# Tuning a nanobody against ribosome-binding factor A

The target, bacterial ribosome-binding factor A: MDKIKNRRILQLNELIKRDLGEIFKKELGLKREILLTITNVEISKDLLEAKVLVSIFPFKETQQILEKIEKIKRRIEGLLNKKISLRVFLKLKFLIDETEEKADQIEKTLRDLSKLPT

The starting nanobody: EVQLVESGGGVVQPGGSLRLSCAASGFTFSRNAMYWYRQAAGIERELIASIRSSGRTYYVKSVKGRFTISRDNSENTMYLQMNSLRAEDTGLYYCAKITIYWEVTSPTPTTEKTYWGQGTLVTVSS

Predicted structure:
């Protein structure tokens, strides 16, 4: 049973990612040069909350886009919950994924280690 | 859920080669940097190589020139080609996804979360 429940959660994560992508495209009115990507969705085991990691390019636009998302958060949740038809209302928690923007810091660690005397 | 599964480990003689694979699921693989770590007995897990979404790579000095990290975005798989293996390369090899994020409504600083596979064992012995 745990394997079947885990498979259904994985399928639900992908459905949410797809549906949120469509909702964002329709509702946010982003300029053409702005790219918003959902990099991960993590649904809680009780199905009451989903963490949604988003990456925004160019990164400098992030605060503006965050403000847009938070302003219409309840509308986004409503639209998603109509599409996914869960028994309970799924709440969304938006997180900013800045991993690629910080990748230079991780690479610097590798570069510094590669220069150490061995 | 992020899942990382390493494979390709085994026993090999010094000077030999192995190719490790890391199958990834539960995230947008093509948009994420990926990392290889290793852990020898009695030593902390160490970062040895990275590959960015662009394909750009970095290596620590002890493996540079001998190991090659690569990725296949169509298969959601990262690879580590290990050549000229030495006894000191023996260890448990992990692929990793490092995510740096912050909450939209939180005034607090960024969070770093590392997702690990279970590892694949490489033994280099005569």
């Amino acid at each position: 049973m745990d394997k079947i429940k885990n498979r259904r959660i994985l399928q639900l994560n992908e459905l949410i990612k797809r549906d949120l992508g469509e909702i964002f495209k329709k509702e946010l009115g982003l300029k053409r040069e702005i790219l918003l990507t959902i990099t991960n969705v993590e649904i809680s085991k009780d199905l009451l909350e989903a963490k949604v990691l988003v990456s925004i390019f160019p990164f400098k636009e992030t605060q503006q886009i965050l403000e847009k998302i938070e302003k219409i958060k309840r509308r986004i949740e409503g639209l998603l919950n109509k599409k996914i038809s869960l028994r309970v209302f799924l709440k969304l928690k938006f997180l900013i994924d800045e991993t690629e923007e910080k990748a230079d810091q991780i690479e610097k660690t590798l570069r510094d280690l590669s220069k150490l005397p061995t | 859920e992020v899942q990382l599964v390493e494979s390709g480990g085994g026993v090999v003689q010094p000077g030999g080669s192995l190719r490790l694979s890391c199958a990834a699921s539960g995230f947008t693989f093509s948009r994420n940097a990926m990392y290889w770590y290793r852990q020898a007995a009695g030593i902390e897990r160490e970062l040895i190589a990275s590959i960015r979404s662009s394909g750009r790579t970095y290596y620590v000095k002890s493996v540079k020139g001998r190991f090659t990290i690569s990725r296949d975005n169509s298969e959601n798989t990262m690879y580590l080609q290990m050549n000229s293996l030495r006894a000191e390369d023996t260890g448990l090899y992990y692929c990793a996804k490092i995510t740096i994020y912050w909450e939209v409504t939180s005034p607090t600083p960024t969070t770093e979360k590392t997702y690990w596979g279970q590892g694949t064992l490489v033994t280099v012995s005569s």

The site combines a target strand, Lys93 to Asp97, with the helix that follows, where acidic Glu100, Asp104 and Glu107 lie near hydrophobic Ile106 and Leu110. The binder's CDR3 loop pairs with the strand, while CDR2 and nearby framework residues meet the helix.

Numbering is sequential along each chain and follows no antibody scheme. Every structure and binding effect here is computed, not measured. Each round mutates the parent, the best binder so far.

## Round 1

In CDR3, Ile100 touches target Glu98 and Lys102, with backbone hydrogen bonds to Glu98 and Thr99. What follows from mutating isoleucine 100 to phenylalanine?

Predicted binding is unchanged, and the parent stays. The ring adds packing against target Thr99 and Ile106, but binder Trp102 loses touch with target Thr62, possibly offsetting the gain.

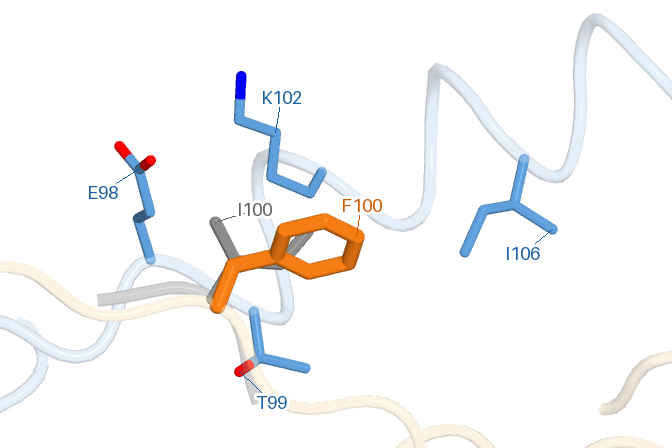
Isoleucine 100 (gray) to phenylalanine (orange), with target Glu98, Thr99, Lys102 and Ile106 in blue. Only one of the repeated predictions is pictured each time, with dashes for its possible hydrogen bonds; some don't hold up in repeat predictions, and the text doesn't count them.

## Round 2

Glu103 of CDR3 forms a salt bridge with target Lys93 and rests against Leu95. How does glutamate 103 to tryptophan fare?

It is predicted to diminish binding and is dropped. The tryptophan cannot be placed reliably, but a neutral ring cannot keep the salt bridge, which may explain the loss.

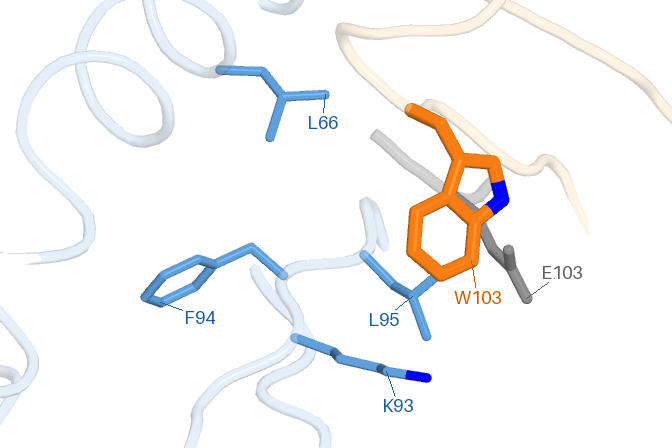
Glutamate 103 to tryptophan, near target Lys93 and Leu95.

## Round 3

In CDR2, Tyr58 lies against target Glu107, Leu110 and Arg111. What does tyrosine 58 to alanine do?

Predicted binding is improved, and Ala58 enters the parent. Alanine touches only target Leu110, while binder Glu112 gains a salt bridge to target Lys102. Perhaps a small side chain lets the helix settle more comfortably.

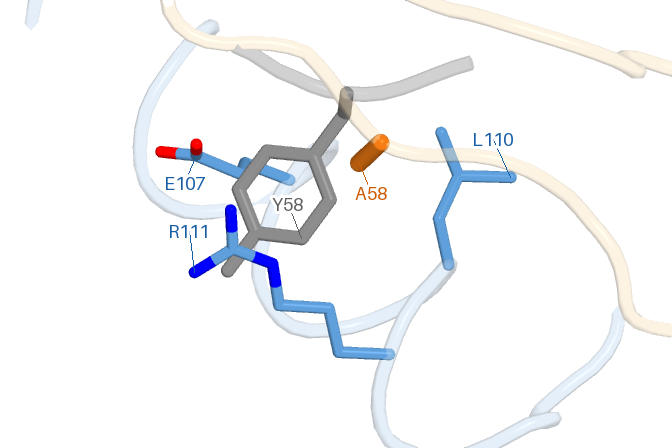
Tyrosine 58 to alanine, beside target Glu107, Leu110 and Arg111.

## Round 4

CDR3's Trp102 contacts target Ile96 and Glu98, hydrogen-bonding to the latter. What comes of tryptophan 102 to valine?

Predicted binding holds level, so tryptophan stays. Valine loses that hydrogen bond but still touches target Glu98 and pairs with Ile96 through its backbone, suggesting that the large ring is dispensable.

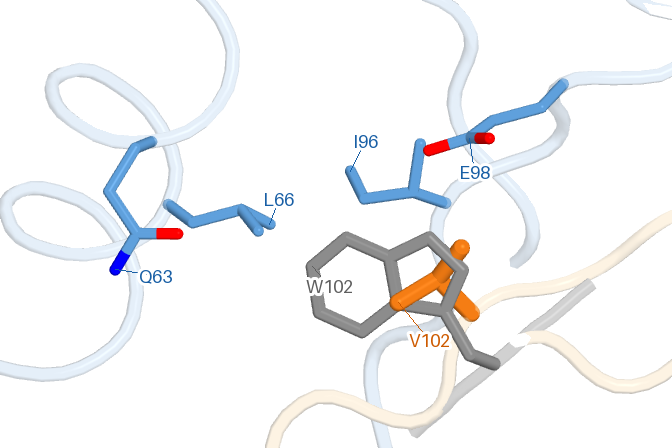
Tryptophan 102 to valine, with target Ile96 and Glu98.

## Round 5

Arg31 of CDR1 grazes target Glu100, and Tyr101 of CDR3 covers target Leu53 and Leu95. What happens with arginine 31 to isoleucine plus tyrosine 101 to phenylalanine?

Predicted binding is unchanged, and neither is kept. Both replacements make the same contacts as before, so the leucines probably need no hydroxyl on the ring.

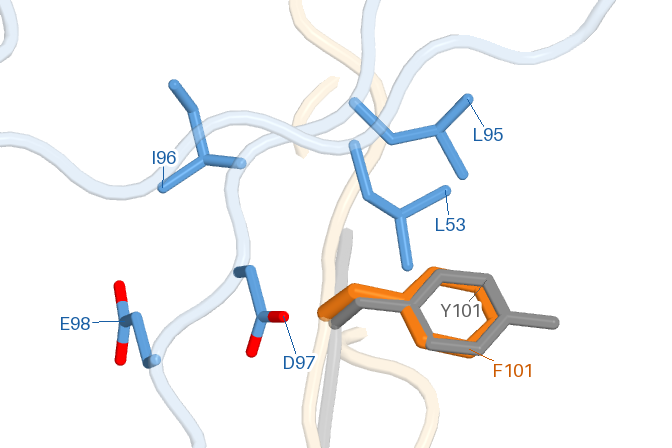
Tyrosine 101 to phenylalanine, near target Leu53 and Leu95.

## Round 6

With Ala58 in the parent, binder Ile100 still touches target Glu98 and Lys102. How does isoleucine 100 to phenylalanine fare here?

It is predicted to boost binding and is carried forward. The ring again reaches target Thr99 and Ile106, and binder Thr110 engages target Glu98, although binder Glu112 loses its salt bridge. The broader packing plausibly helps, but round 1 suggests that its value depends on binder position 58.

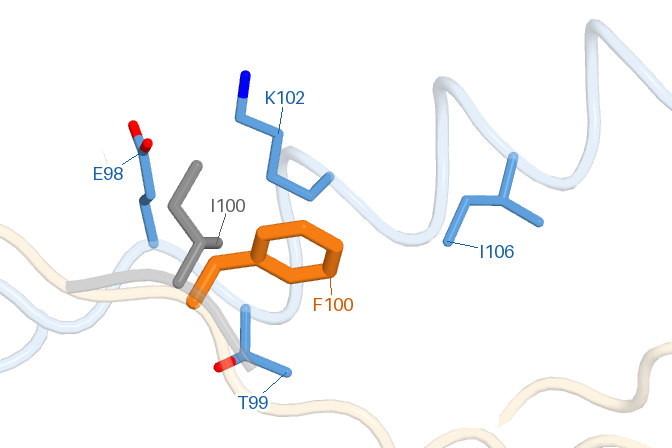
Isoleucine 100 to phenylalanine, among target Glu98, Thr99, Lys102 and Ile106.

## Round 7

CDR1's Asn32 scarcely meets target Glu100, while binder Phe100 spans target Glu98, Thr99, Lys102 and Ile106. What results from asparagine 32 to tyrosine with phenylalanine 100 to isoleucine?

Predicted binding is greatly reduced, and the pair is discarded. Tyr32 hydrogen-bonds to target Asp97, but isoleucine gives up packing on target Thr99 and Ile106, and binder Lys61 loses its bond to the backbone of target Leu116. Undoing round 6 probably explains part of the drop, and the tyrosine may add to it.

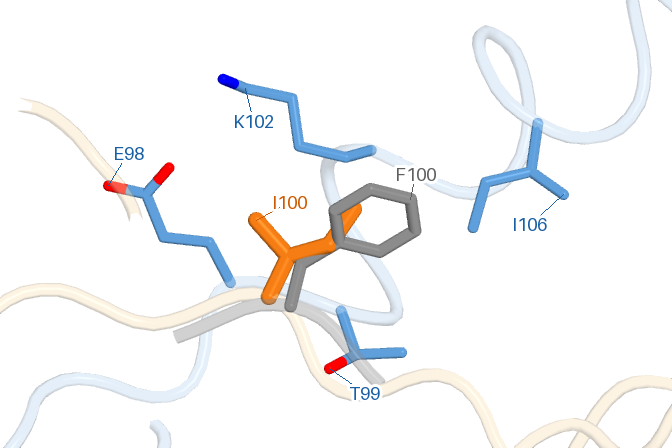
Phenylalanine 100 to isoleucine, with target Thr99, Lys102 and Ile106.

## Round 8

Arg52 of CDR2 forms salt bridges with target Glu100, Asp104 and Glu107, and binder Trp102 contacts target Ile96 and Glu98. What about arginine 52 to serine with tryptophan 102 to tyrosine?

Together they improve predicted binding, and both join the parent. Ser52 only brushes target Glu107, while Tyr102 keeps the packing and backbone pairing without the hydrogen bond to target Glu98. These contacts do not explain the gain, and neither mutation can be credited alone.

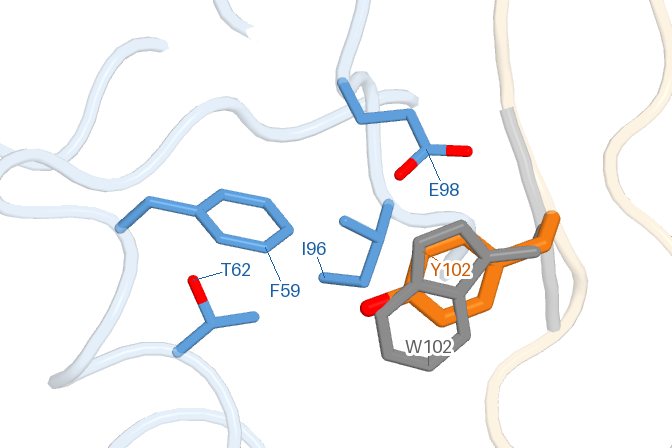
Tryptophan 102 to tyrosine, near target Phe59, Thr62, Ile96 and Glu98.

## Round 9

In CDR3, Tyr102 rests on target Ile96 and Glu98, and Val104 on target Leu66 and Ile96. How do tyrosine 102 to arginine and valine 104 to proline fare together?

Predicted binding stays about the same, so the parent stands. Arg102 adds a salt bridge to target Glu98, while Pro104 trades contact with target Ile96 for a backbone hydrogen bond to Gln63. The mutations may each be neutral, or may cancel.

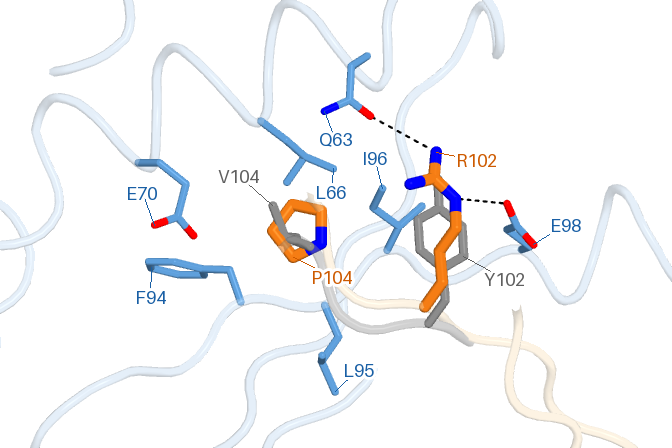
Tyrosine 102 to arginine and valine 104 to proline, with target Gln63, Leu66, Ile96 and Glu98.

## Round 10

CDR2's Arg56 makes salt bridges with target Asp104 and Glu107. What does arginine 56 to tyrosine do?

Predicted binding is reduced, so arginine remains. Tyrosine merely skims target Glu107 and Arg111, probably leaving this acidic patch without a positive partner.

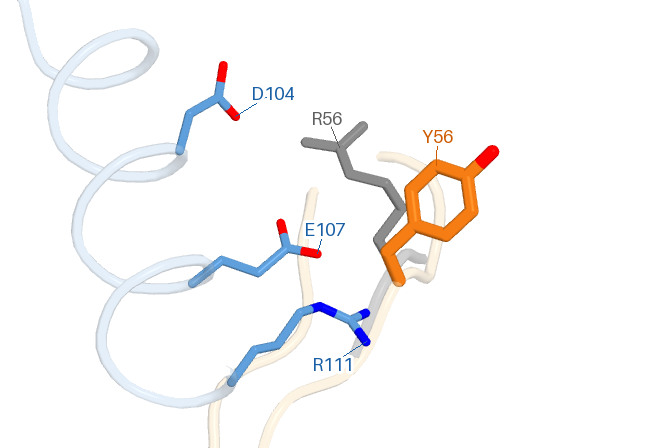
Arginine 56 to tyrosine, beside target Asp104, Glu107 and Arg111.

## Round 11

Binder Ala58 now sits against target Glu107 and Leu110. What follows from alanine 58 to asparagine?

The mutation is predicted to diminish binding and is set aside. Asparagine hydrogen-bonds to target Glu107, but the backbone of binder Thr57 loses its bond to target Arg111. Since tyrosine also trails alanine, space here seems limited.

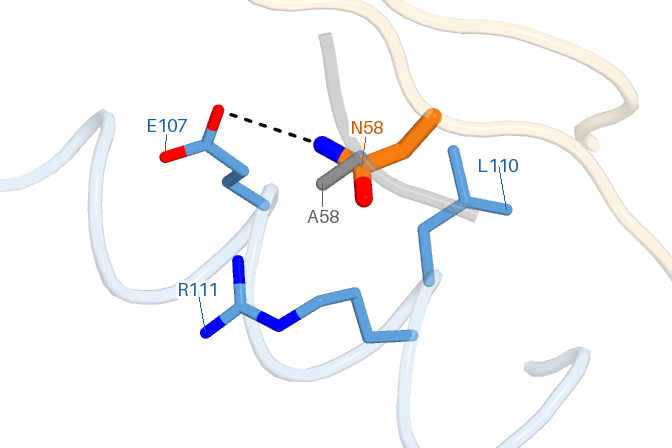
Alanine 58 to asparagine, with target Glu107, Leu110 and Arg111.

## Round 12

Binder Val104 touches target Leu66 and Ile96. What is the effect of valine 104 to isoleucine?

Predicted binding is unchanged, and valine stays. Isoleucine meets the same two residues, so its extra carbon apparently adds little.

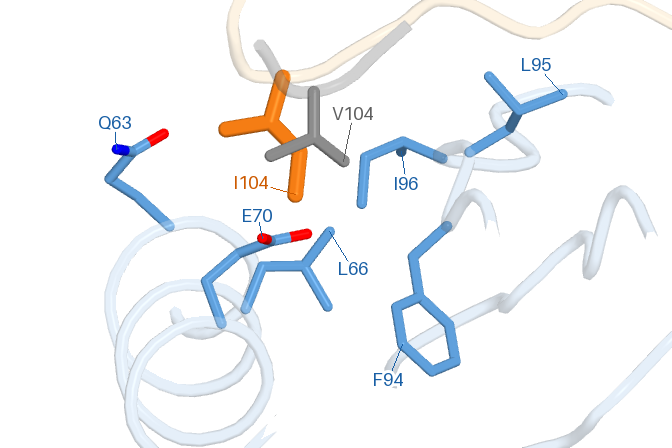
Valine 104 to isoleucine, near target Leu66 and Ile96.

## Round 13

Binder Arg56 pairs with target Asp104 and Glu107, and binder Tyr101 lies on target Leu53 and Leu95. What comes of arginine 56 to leucine with tyrosine 101 to isoleucine?

Predicted binding is sharply reduced, and neither is kept. Leu56 loses both salt bridges. Ile101 keeps the leucine contacts and adds target Asp97, but binder Phe100 loses a backbone bond to target Thr99, and binder Val104 leaves target Ile96. Round 10 points to the lost charge as one cause, though a disturbed CDR3 may contribute.

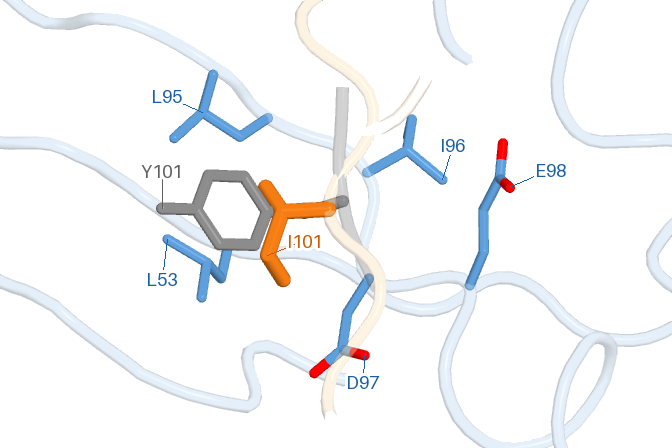
Tyrosine 101 to isoleucine, with target Leu53, Leu95 and Asp97.

## Round 14

Thr110 of CDR3 touches target Glu98 and hydrogen-bonds to it. How does threonine 110 to tyrosine fare?

It is predicted to diminish binding, leaving the parent in place. Tyrosine lies against target Lys102 instead, perhaps because it is too long to offer its hydroxyl to the glutamate.

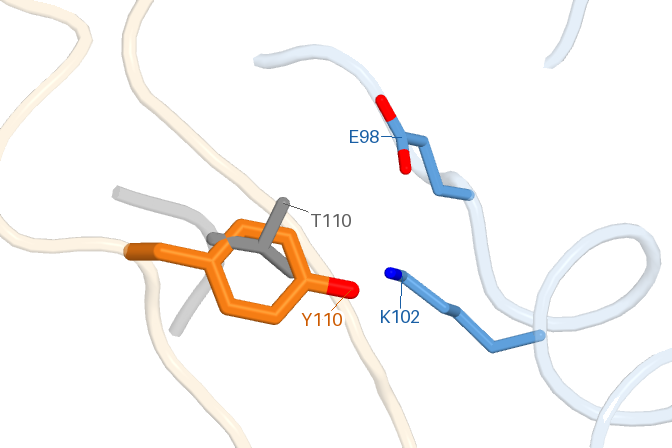
Threonine 110 to tyrosine, near target Glu98 and Lys102.

## Round 15

Binder Phe100 contacts target Glu98, Thr99, Lys102 and Ile106. What does phenylalanine 100 to tyrosine do?

Predicted binding holds steady, and phenylalanine is retained. All those contacts persist, suggesting that the ring does the work and the hydroxyl is simply tolerated.

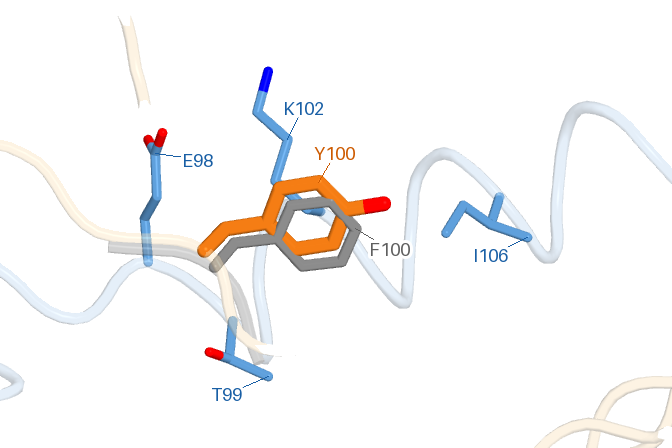
Phenylalanine 100 to tyrosine, among target Glu98, Thr99, Lys102 and Ile106.

## Round 16

Binder Val104 makes hydrophobic contact with target Leu66 and Ile96. What results from valine 104 to serine?

Predicted binding is unchanged, as is the parent. Serine keeps target Leu66, leaves Ile96, and hydrogen-bonds to Glu70 and the Phe94 backbone. These polar bonds may compensate for the lost hydrophobic surface.

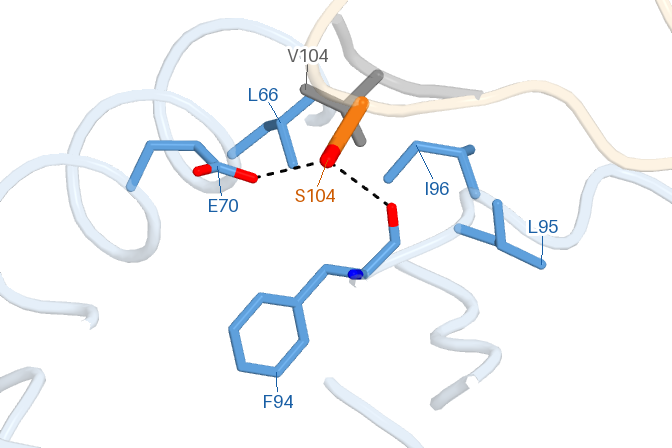
Valine 104 to serine, with target Leu66, Glu70 and Phe94.

## Round 17

Binder Tyr101 covers target Leu53 and Leu95, and binder Thr110 bonds to target Glu98. What happens with tyrosine 101 to phenylalanine plus threonine 110 to histidine?

The pair leaves predicted binding about level and is not adopted. Phenylalanine keeps both leucine contacts, and histidine hydrogen-bonds to target Glu98, so each appears to preserve its predecessor's role.

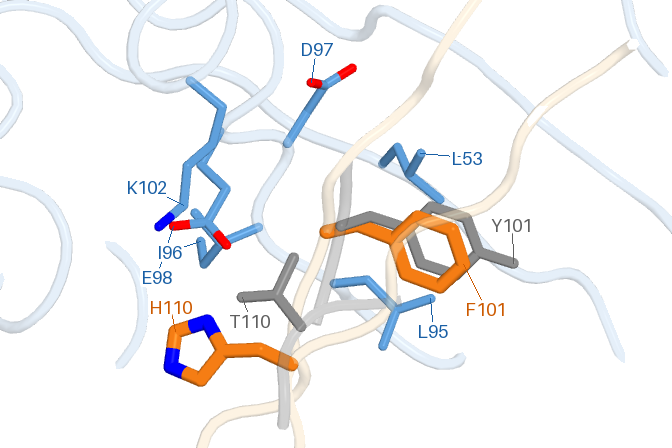
Tyrosine 101 to phenylalanine and threonine 110 to histidine, with target Leu53, Leu95 and Glu98.

## What the target wants

The best design overall comes from round 8: EVQLVESGGGVVQPGGSLRLSCAASGFTFSRNAMYWYRQAAGIERELIASISSSGRTAYVKSVKGRFTISRDNSENTMYLQMNSLRAEDTGLYYCAKITFYYEVTSPTPTTEKTYWGQGTLVTVSS

It differs from the start by Ser52, Ala58, Phe100 and Tyr102. Its predicted binding is greatly improved, with moderate confidence in the modelled interface.

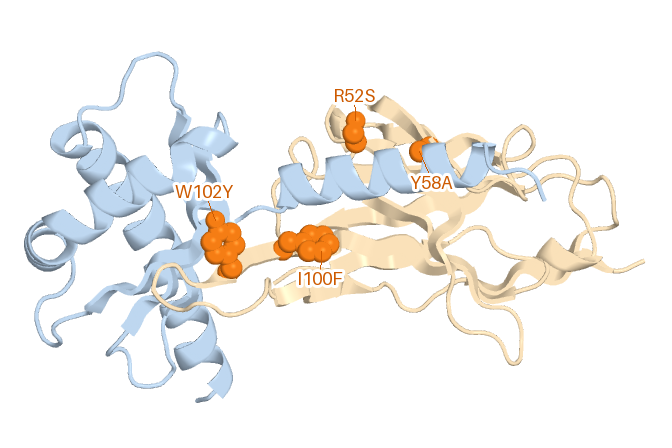
The final complex, with the target pale blue, the binder pale orange and side chains that differ from the start as orange spheres.

Along the target strand and the start of the helix, the predictions favor a CDR3 that pairs backbone to backbone and carries phenylalanine or tyrosine at 100, reaching target Ile106. They also favor glutamate at binder position 103 opposite target Lys93, and a side chain at 110 that can hydrogen-bond to target Glu98. Tyrosine or phenylalanine at 101 appears to suit target Leu53 and Leu95, while binder positions 102 and 104 accept varied side chains.

Farther along the helix, the predictions favor arginine at binder position 56, facing target Asp104 and Glu107, and a small residue at 58 beside target Leu110. Serine at 52 is supported only together with tyrosine at 102. The binder changes to avoid are removing the charge at 56, enlarging 58, placing tryptophan at 103 or tyrosine at 110, and combining Tyr32 with Ile100.